Minibinder substitutions against Thiothrix YbaZ

The starting design is a 94-residue minibinder that rests three helices and a loop against a largely helical face of its target, the O(6)-alkylguanine repair protein YbaZ from Thiothrix. All structures and binding effects here are computed estimates that still need experimental confirmation.

Target sequence: MAKLSKTARIYAVVQQIPVSCVATYGDIAKLAGLPRHARLVGYALHALPANSELPWYRVVNSQGQLSLGKLSPAGAAEQYERLTSEGVTFTSQGRVPLKHYRWQPHPLAWEAFILNL

Starting design: SLTMEEQFNLAIGPDQDDLDELEDYLELLESIAKSKAGTVIYATKLYIMIKNFDGDEKELKKLKKEYNKQLKAYPRQVDFYKFILEKAIKKANQ

The predicted pose of the binder on its target:
Amino acid sequence: MAKLSKTARIYAVVQQIPVSCVATYGDIAKLAGLPRHARLVGYALHALPANSELPWYRVVNSQGQLSLGKLSPAGAAEQYERLTSEGVTFTSQGRVPLKHYRWQPHPLAWEAFILNL
Amino acid sequence: SLTMEEQFNLAIGPDQDDLDELEDYLELLESIAKSKAGTVIYATKLYIMIKNFDGDEKELKKLKKEYNKQLKAYPRQVDFYKFILEKAIKKANQ
Repeated sequence: MAKLSKTARIYAVVQQIPVSCVATYGDIAKLAGLPRHARLVGYALHALPANSELPWYRVVNSQGQLSLGKLSPAGAAEQYERLTSEGVTFTSQGRVPLKHYRWQPHPLAWEAFILNL
Repeated sequence: SLTMEEQFNLAIGPDQDDLDELEDYLELLESIAKSKAGTVIYATKLYIMIKNFDGDEKELKKLKKEYNKQLKAYPRQVDFYKFILEKAIKKANQ
């Protein structure tokens, strides 16, 4: 059984999002074993230090919109730039098309991963 | 302008029942303090000094100027710390 705190579990899940993939706040919460904790995911990501190497920018909302920047007014611009550098193509409305980029880890492999946290 | 609560609702999507607990907010506050201790502690200290100030008006103006400098440099971080603190207090009073 995982013995990490809820926030630490959230960070561990975010760390696993592959390059050029995205996940929603609800996806991260569900994968962390924390259904109905999408808000805690948002708070935990916002709490990250400025120099964090965690791929916070790969987390978007359920409409594929870039969310609040983690530390500054320019956070959405940084998120856009980082995702673009990884090859993500945005719609004309500035959204990530989730059909193409949403991370879908295999359920059994994921259960093994989360149990060994 | 939107409150911090409204900003998170808009950014994360439709409001869902929140299962967060007091311990979750205390952990976040500790994490913020560890990673941004100098900035957050200093801004919070200035805020408290201003709120409880009973001295010379020139000294108060000087404190307010320094506090606004911290807010101008790191407004989201200070506001976020205060926001999470308020959530923790509310949870503690339940």

Binder residues Phe8, Tyr25, Leu28, Phe80, Phe83, Ile84 and Lys87 gather around target Tyr43. On the binder's first helix, Glu5 and Asn9 make polar contacts with target Arg39, and Ile12 packs against target Tyr25, Ala38 and Arg39. The following loop passes target Arg36, His37, Leu40 and Lys6, and the second helix runs from there toward target Ala47 and Pro49. Every trial makes its substitutions in the best binder so far, called the parent, and is compared with it.

In trial 1, with Lys62Ile, affinity for the target will probably fall sharply. Binder Lys62, on the third helix, has no stable contact with the target, yet the variant cannot be placed on the target with confidence. The contacts do not explain this. Trading a charged side chain for a branched hydrophobic one may affect the binder's own fold, or the starting pose may simply be easy to upset.

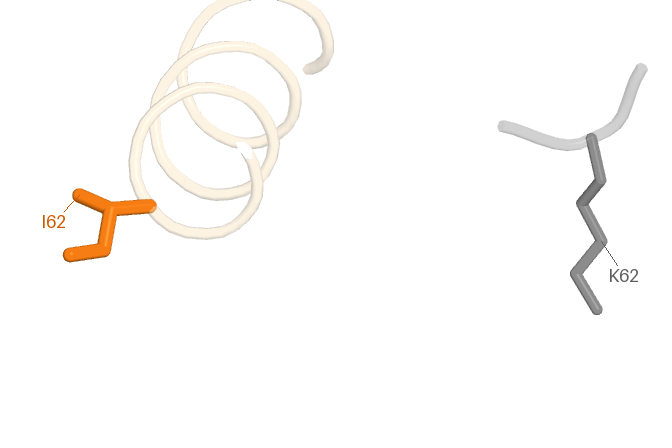
Lys62Ile overlaid on the parent's pose, with the old side chain gray and the new one orange; target residues, blue in these close-ups, are too distant to be drawn here. The close-ups each come from a single predicted structure, whose polar contacts are dashed; some don't hold up in repeat predictions, and the text doesn't count them.

In trial 2, predicted affinity after Asn9Asp+Leu19Lys+Lys87Glu is greatly reduced. In the parent, Asn9 hydrogen-bonds to target Arg39, Leu19 lies against target Arg36 and His37, and Lys87 rests on target Tyr43 close to the like charge of Arg39. The two new acids might seem suited to an arginine, whereas the new lysine could be repelled by target Arg36. No reliable pose emerges, and the effects cannot be separated.

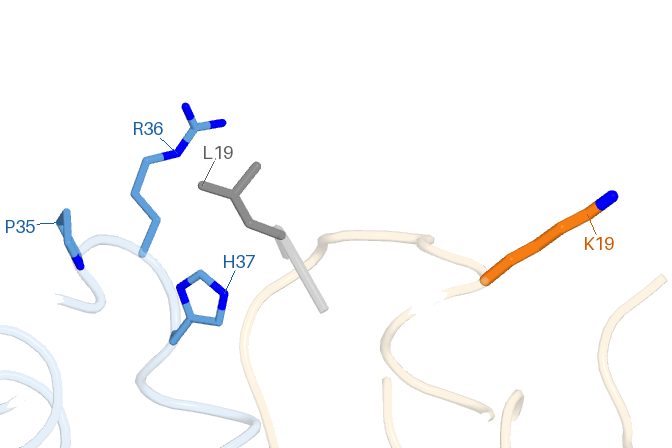
Leu19Lys overlaid on the parent's pose, with target Pro35, Arg36 and His37.

In trial 3, Phe8Leu+Leu28Asn+Arg76Tyr appears to impair predicted binding severely. Binder Phe8 packs against target Tyr43 and His46, and Leu28 against target Tyr43 and Ala44, while Arg76 only grazes target Leu71. The variant has no well-defined placement. Removing an aromatic ring and introducing a polar amide plausibly weakens the hydrophobic enclosure of target Tyr43, though no single substitution can be blamed.

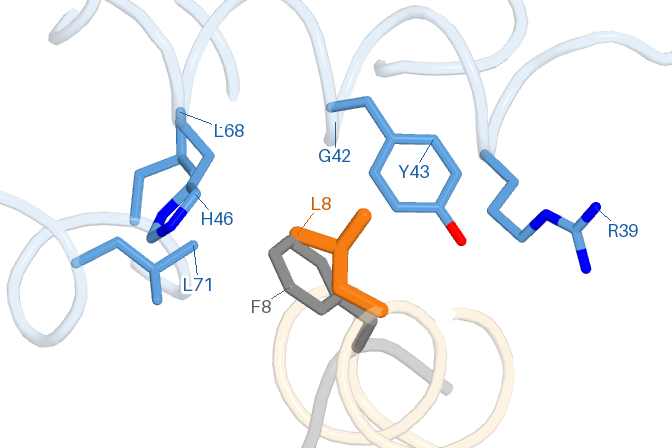
Phe8Leu with target Arg39, Gly42, Tyr43, His46, Leu68 and Leu71.

Trial 4 examines Glu21Asn, and the result is a large predicted loss of binding relative to the parent. Glu21, in the binder's loop, forms a salt bridge with target Lys6. Asparagine is shorter and neutral, so it cannot supply that charge pairing, which may be why the variant finds no dependable position on the target.

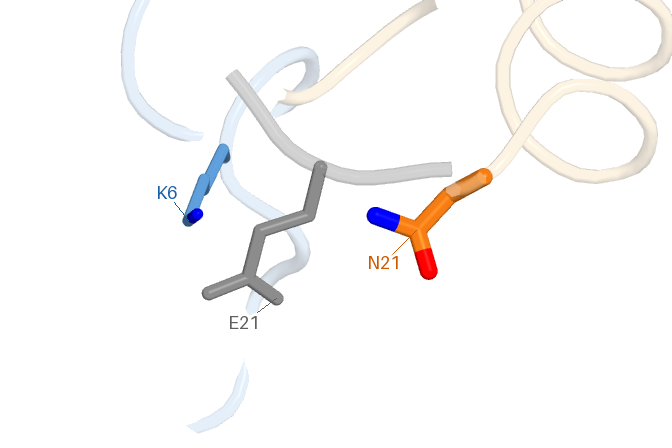
Glu21Asn overlaid on the parent's pose, with target Lys6.

In trial 5, with Glu27His+Phe80Met+Lys87Tyr, predicted binding goes down steeply. Binder Glu27 hydrogen-bonds to target Ser5 and Thr7, Phe80 covers target Tyr43, His46 and Ala47, and Lys87 lies on target Tyr43. The variant's pose is too uncertain to read new contacts from. Losing the carboxylate or replacing a flat ring with flexible methionine could each be costly, but the trial tests them only together with the tyrosine.

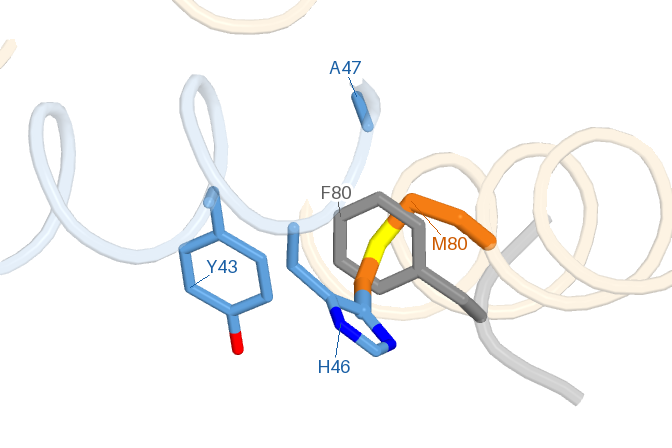
Phe80Met with target Tyr43, His46 and Ala47.

In trial 6, the modelled affinity of the Leu28Lys variant declines sharply. Leu28, on the binder's second helix, sits against target Tyr43 and Ala44. Lysine would bring a charge into that largely nonpolar patch with no evident partner, a likely reason that no convincing complex forms.

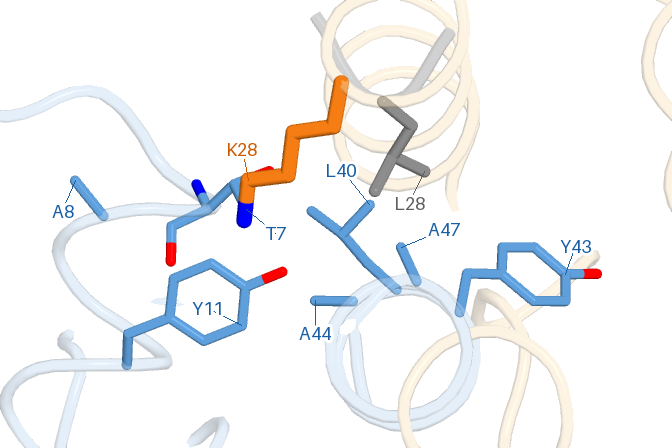
Leu28Lys overlaid on the parent's pose, with target residues including Leu40, Tyr43, Ala44 and Ala47.

In trial 7, with Asn9Leu, affinity will probably drop a long way. Leucine is close to asparagine in size, but its side chain cannot accept the hydrogen bond that binder Asn9 takes from target Arg39. The variant has no trustworthy pose, which suggests that this position needs a polar group as well as the right bulk.

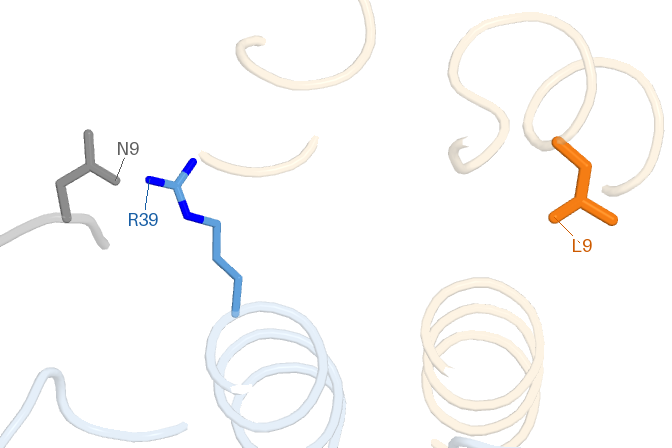
Asn9Leu overlaid on the parent's pose, with target Arg39.

In trial 8, predicted affinity after Glu5Asp is much reduced. Binder Glu5 forms a salt bridge with target Arg39, and aspartate keeps the charge on a side chain one carbon shorter. Even so, the variant's placement is unresolved. The acid may need the full length of glutamate to reach the arginine from the first helix.

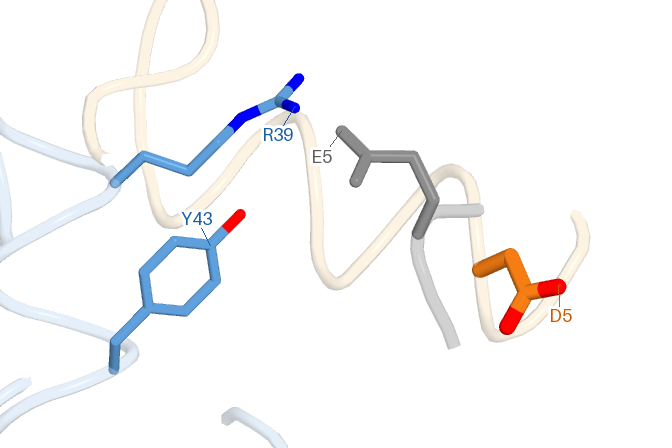
Glu5Asp overlaid on the parent's pose, with target Arg39 and Tyr43.

In trial 9, Leu28Phe appears to impair predicted binding. The ring keeps leucine's contacts with target Tyr43 and Ala44 and extends to target Leu40 and Ala47, but the surrounding interface rearranges. Binder Phe8 gains contact with target Gly42, and binder Asp15 and Asp24 gain hydrogen bonds to target Ser62 and His37, respectively. Meanwhile binder Ala11 loses its backbone hydrogen bond to target Asn61, Asp24 stops packing on target Lys6, and Ile32 leaves target Ala47. Phenylalanine seems too bulky to fit without disturbing its neighbors, so touching more of the target is no guarantee of a better design.

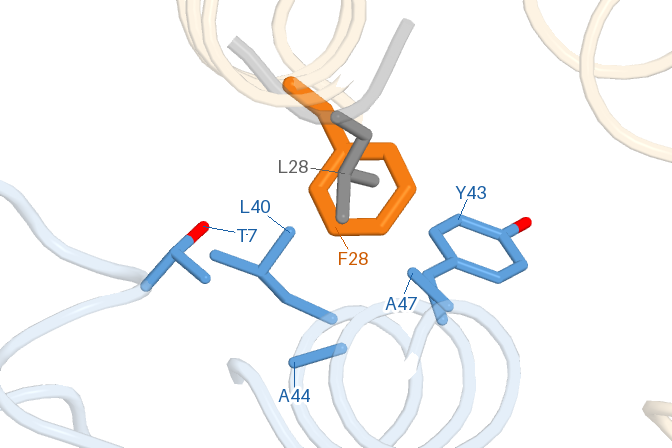
Leu28Phe with target Thr7, Leu40, Tyr43, Ala44 and Ala47.

Trial 10 examines Asp15Trp+Glu27Lys+Ile32Val, and the result is a large predicted loss of binding. Binder Asp15 only brushes target Arg39, Glu27 hydrogen-bonds to target Ser5 and Thr7, and Ile32 packs against target Ala47. No credible pose is found. Reversing the charge at binder position 27, close to target Lys6, is one plausible cause, but the bulky tryptophan and the shorter valine could also contribute.

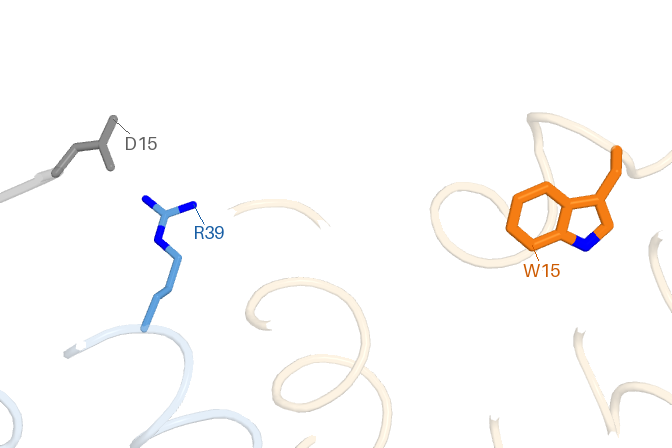
Asp15Trp overlaid on the parent's pose, with target Arg39.

In trial 11, with Ser35Phe, predicted binding goes up. Serine at this point on the binder's second helix touches only target Pro49, whereas phenylalanine spreads across target Leu48, Pro49 and Ala50. Elsewhere, binder Phe8 gains packing with target Arg39, and the backbone of binder Gly13 hydrogen-bonds to the same arginine. The ring probably helps by covering a nonpolar loop that serine is too small to use. This variant becomes the parent.

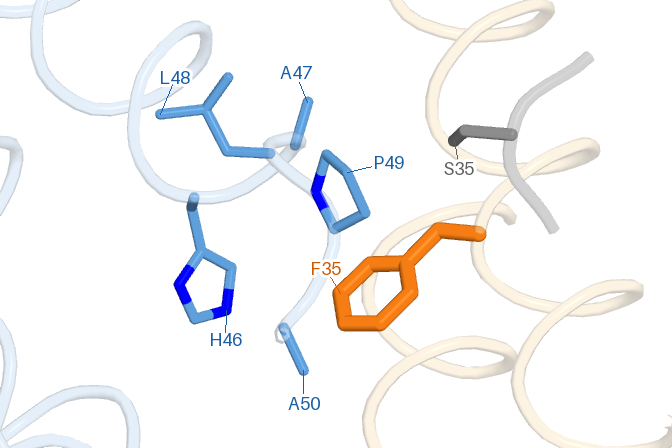
Ser35Phe with target His46, Ala47, Leu48, Pro49 and Ala50.

In trial 12, the modelled affinity of the Leu28Gly variant declines steeply. In the new parent, Leu28 contacts target Thr7, Tyr43 and Ala44. Glycine removes that side chain entirely and tends to destabilize helices, and the variant has no settled position on the target. Together with the lysine and phenylalanine results, this points to a site that needs a hydrophobic group of moderate size.

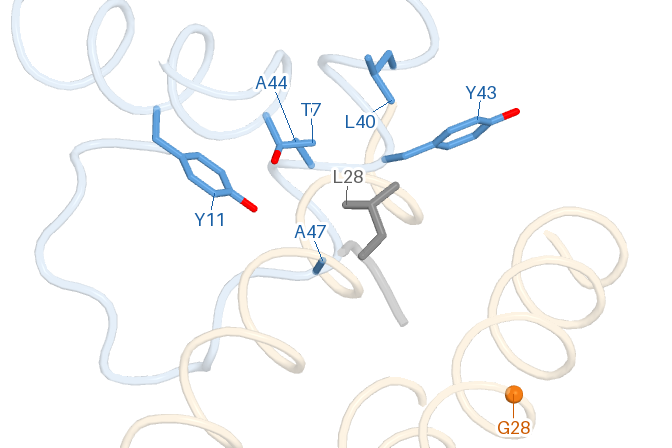
Leu28Gly overlaid on the parent's pose, with target residues including Thr7, Leu40, Tyr43 and Ala44.

In trial 13, with Asp20Pro+Ser31Val+Tyr74Phe, affinity will probably increase. In the binder's loop, Asp20 packs against target Leu40, while the proline replacing it meets target Tyr43. Ser31 lightly touches target Ala47, and valine adds similarly light contact with target Thr7 and Tyr11. Binder position 74 has no lasting target contact with either ring.

Around these substitutions, binder Leu28 gains target Leu40, and Phe35 gains target Tyr11 and Ala47. The contacts of binder Phe8 and Gly13 with target Arg39 disappear, as does that of binder Leu19 with target His37. A stiffer loop and a more hydrophobic second helix may seat the binder better, but none of the substitutions is tested alone. All three are carried forward with Ser35Phe as the new parent.

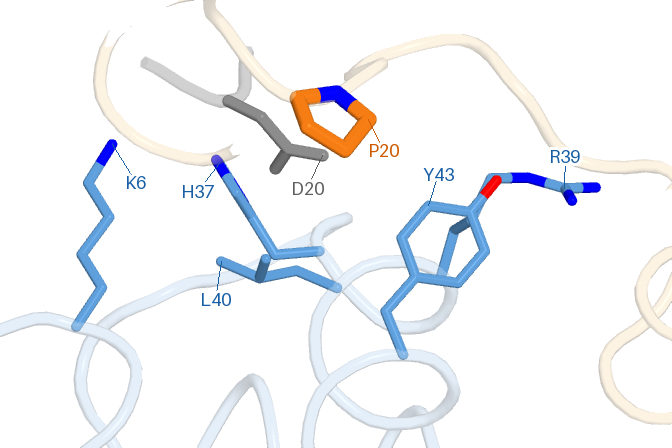
Asp20Pro with target Lys6, His37, Arg39, Leu40 and Tyr43.

In trial 14, predicted affinity after Gln7Asn+Glu66Arg+Gln70Leu is greatly reduced. Binder position 7 skims target Lys70 and Leu71 both before and after. On the binder's third helix, Glu66 is in slight contact with target Asn51, and Gln70 with target Ala50 and Asn51, and neither replacement keeps a stable contact. Binder Leu28 gains target Ala44 and Val31 gains target Tyr11, but Phe35 loses target Tyr11, Tyr42 loses target Asn51, and Lys69 loses target Ala50. These peripheral substitutions may together loosen the binder's hold on the target loop around Ala50.

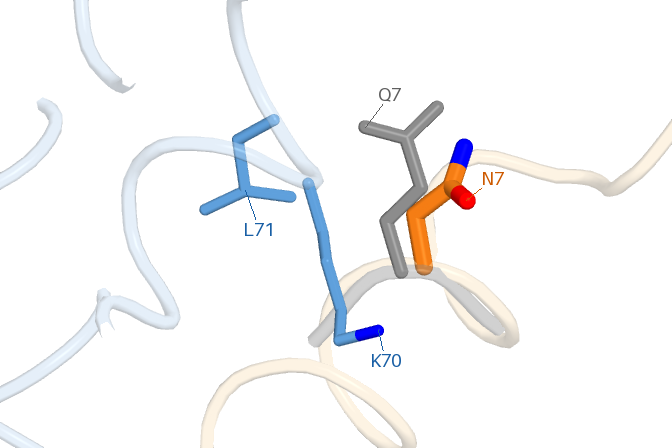
Gln7Asn with target Lys70 and Leu71.

In trial 15, Asn9Val+Arg76Asn+Phe80Trp appears to impair predicted binding heavily. Valine gives up the hydrogen bond of binder Asn9 and only grazes target Arg39, and position 76 loses a faint contact with target Lys70. Tryptophan covers the same target residues as Phe80, namely Tyr43, His46 and Ala47. Binder Leu28 and Val31 again gain target Ala44 and Tyr11, respectively, while Phe35 comes off target Tyr11 and Ala47, and Tyr42 off target Asn51. The missing hydrogen bond is a reasonable suspect given Asn9Leu, although the larger ring could also shift the binder.

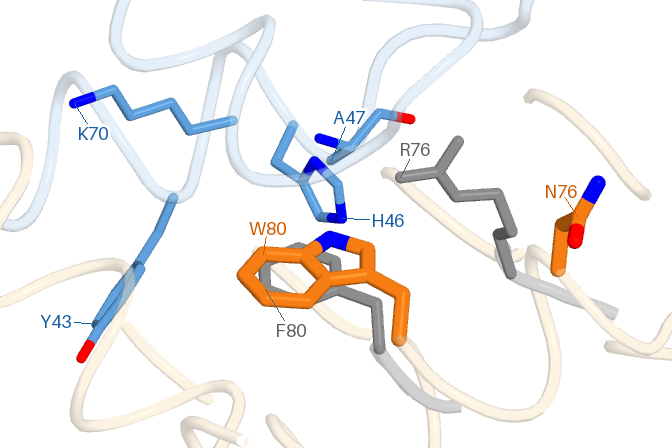
Phe80Trp and Arg76Asn with target Tyr43, His46, Ala47 and Lys70.

Trial 16 examines Leu10Ile, and the result is approximate parity with the parent in predicted binding. Either side chain, on the binder's first helix, makes only glancing contact with target Asn61. Exchanging similar hydrophobic residues at the margin seems to matter little, and the parent keeps Leu10.

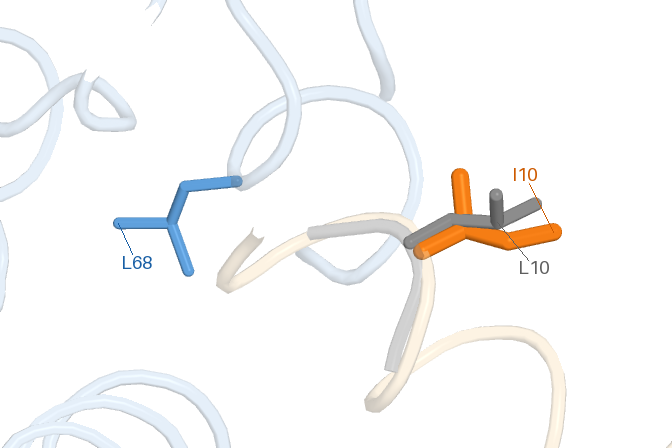
Leu10Ile with target Leu68.

In trial 17, with Lys87Phe, predicted binding more or less stays put. Binder Lys87 packs against target Tyr43, whereas phenylalanine hardly reaches it. Binder Tyr25 also loses contact with that tyrosine, and the salt bridge from binder Glu5 to target Arg39 disappears. The contacts do not explain why these losses cost so little, and they caution against treating that salt bridge as indispensable. Lys87 is retained.

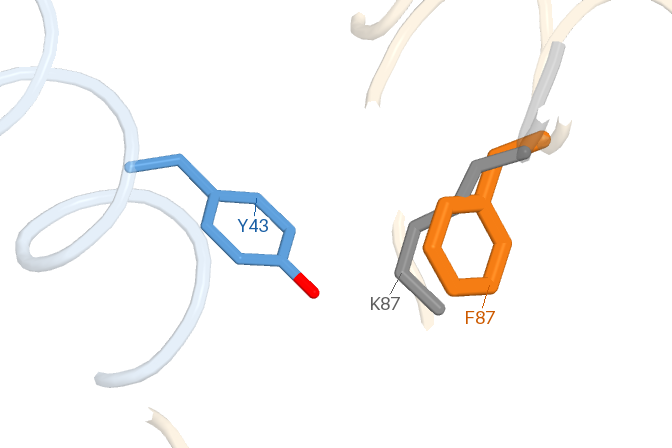
Lys87Phe with target Tyr43.

In trial 18, the modelled affinity of the Ile32Leu variant declines. Binder Ile32 only just touches target Ala47 in this parent, and leucine packs against it more fully. Binder Leu28 gains target Ala44 and Val31 gains target Tyr11, but Tyr42, Lys69 and Lys87 lose their packing with target Asn51, Ala50 and Tyr43, respectively. The differently branched side chain may improve the local fit at the expense of how the whole binder sits.

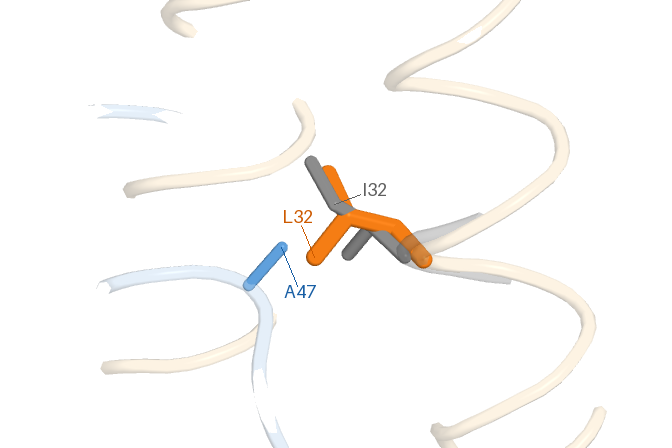
Ile32Leu with target Ala47.

In trial 19, with Glu5Tyr, affinity will probably decrease greatly. The salt bridge to target Arg39 gives way to a marginal contact from the tyrosine. Binder Leu28 gains target Ala44, but Phe35 loses target Tyr11 and Ala47, and Tyr42 loses target Asn51. Considered alongside Glu5Asp, this suggests that both charge and reach matter at binder position 5, although a shift in the wider pose may account for part of the loss.

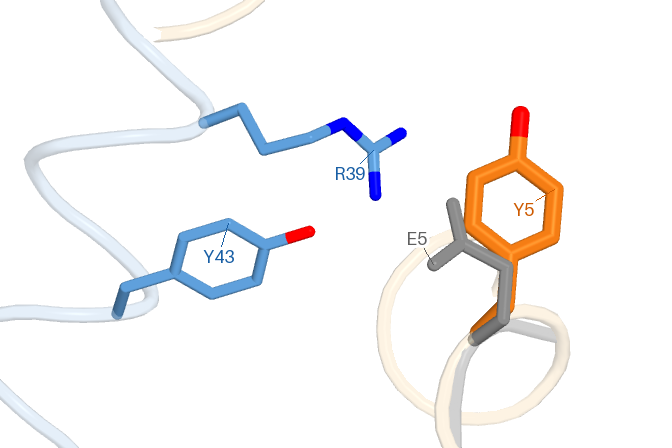
Glu5Tyr with target Arg39 and Tyr43.

The best design overall is the parent made in trial 13, carrying Asp20Pro+Ser31Val+Ser35Phe+Tyr74Phe. Its interface is modelled with confidence, and it is predicted to bind far better than the starting design.

Final design: SLTMEEQFNLAIGPDQDDLPELEDYLELLEVIAKFKAGTVIYATKLYIMIKNFDGDEKELKKLKKEYNKQLKAFPRQVDFYKFILEKAIKKANQ

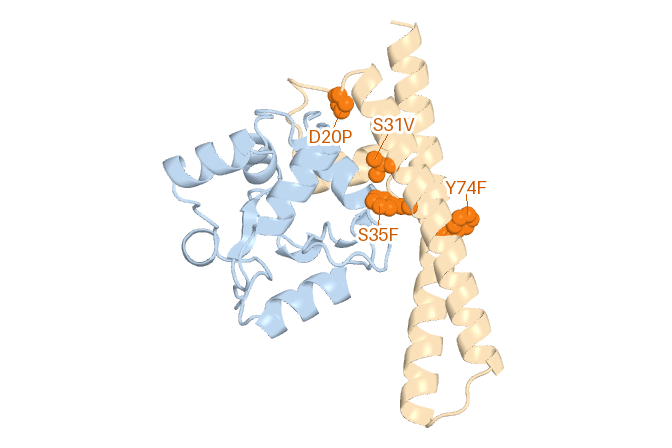
The whole final complex, with the target pale blue, the binder pale orange and the side chains that differ from the start shown as orange spheres.

The predictions favor a binder that encloses target Tyr43 in aromatic and aliphatic groups, here Phe8, Pro20, Tyr25, Leu28, Phe80, Phe83, Ile84 and the chain of Lys87. Binder position 28 does best with leucine, and a charge, a large ring or no side chain are all disfavored there. A large ring does suit binder position 35, where phenylalanine spans target Tyr11, Ala47, Leu48 and Pro49 and gives the only predicted gain traceable to a single substitution. Pro20, Val31 and Phe74 are favored as a set.

Around that center, the predictions favor polar partners for the target's basic and hydroxyl-bearing residues. Binder Glu5 and Asn9 serve target Arg39, Asp24 serves target Lys6, and Glu27 serves target Ser5 and Thr7, although Asp24 is never varied and Glu27 changes only in combinations. Glu21 is also worth keeping, on the evidence of the starting design. The models disfavor shortening or neutralizing Glu5, making position 9 hydrophobic, and adding local packing that costs contacts elsewhere, particularly those of binder Phe35, Tyr42 and Lys69 along the target stretch from Ala47 to Asn51.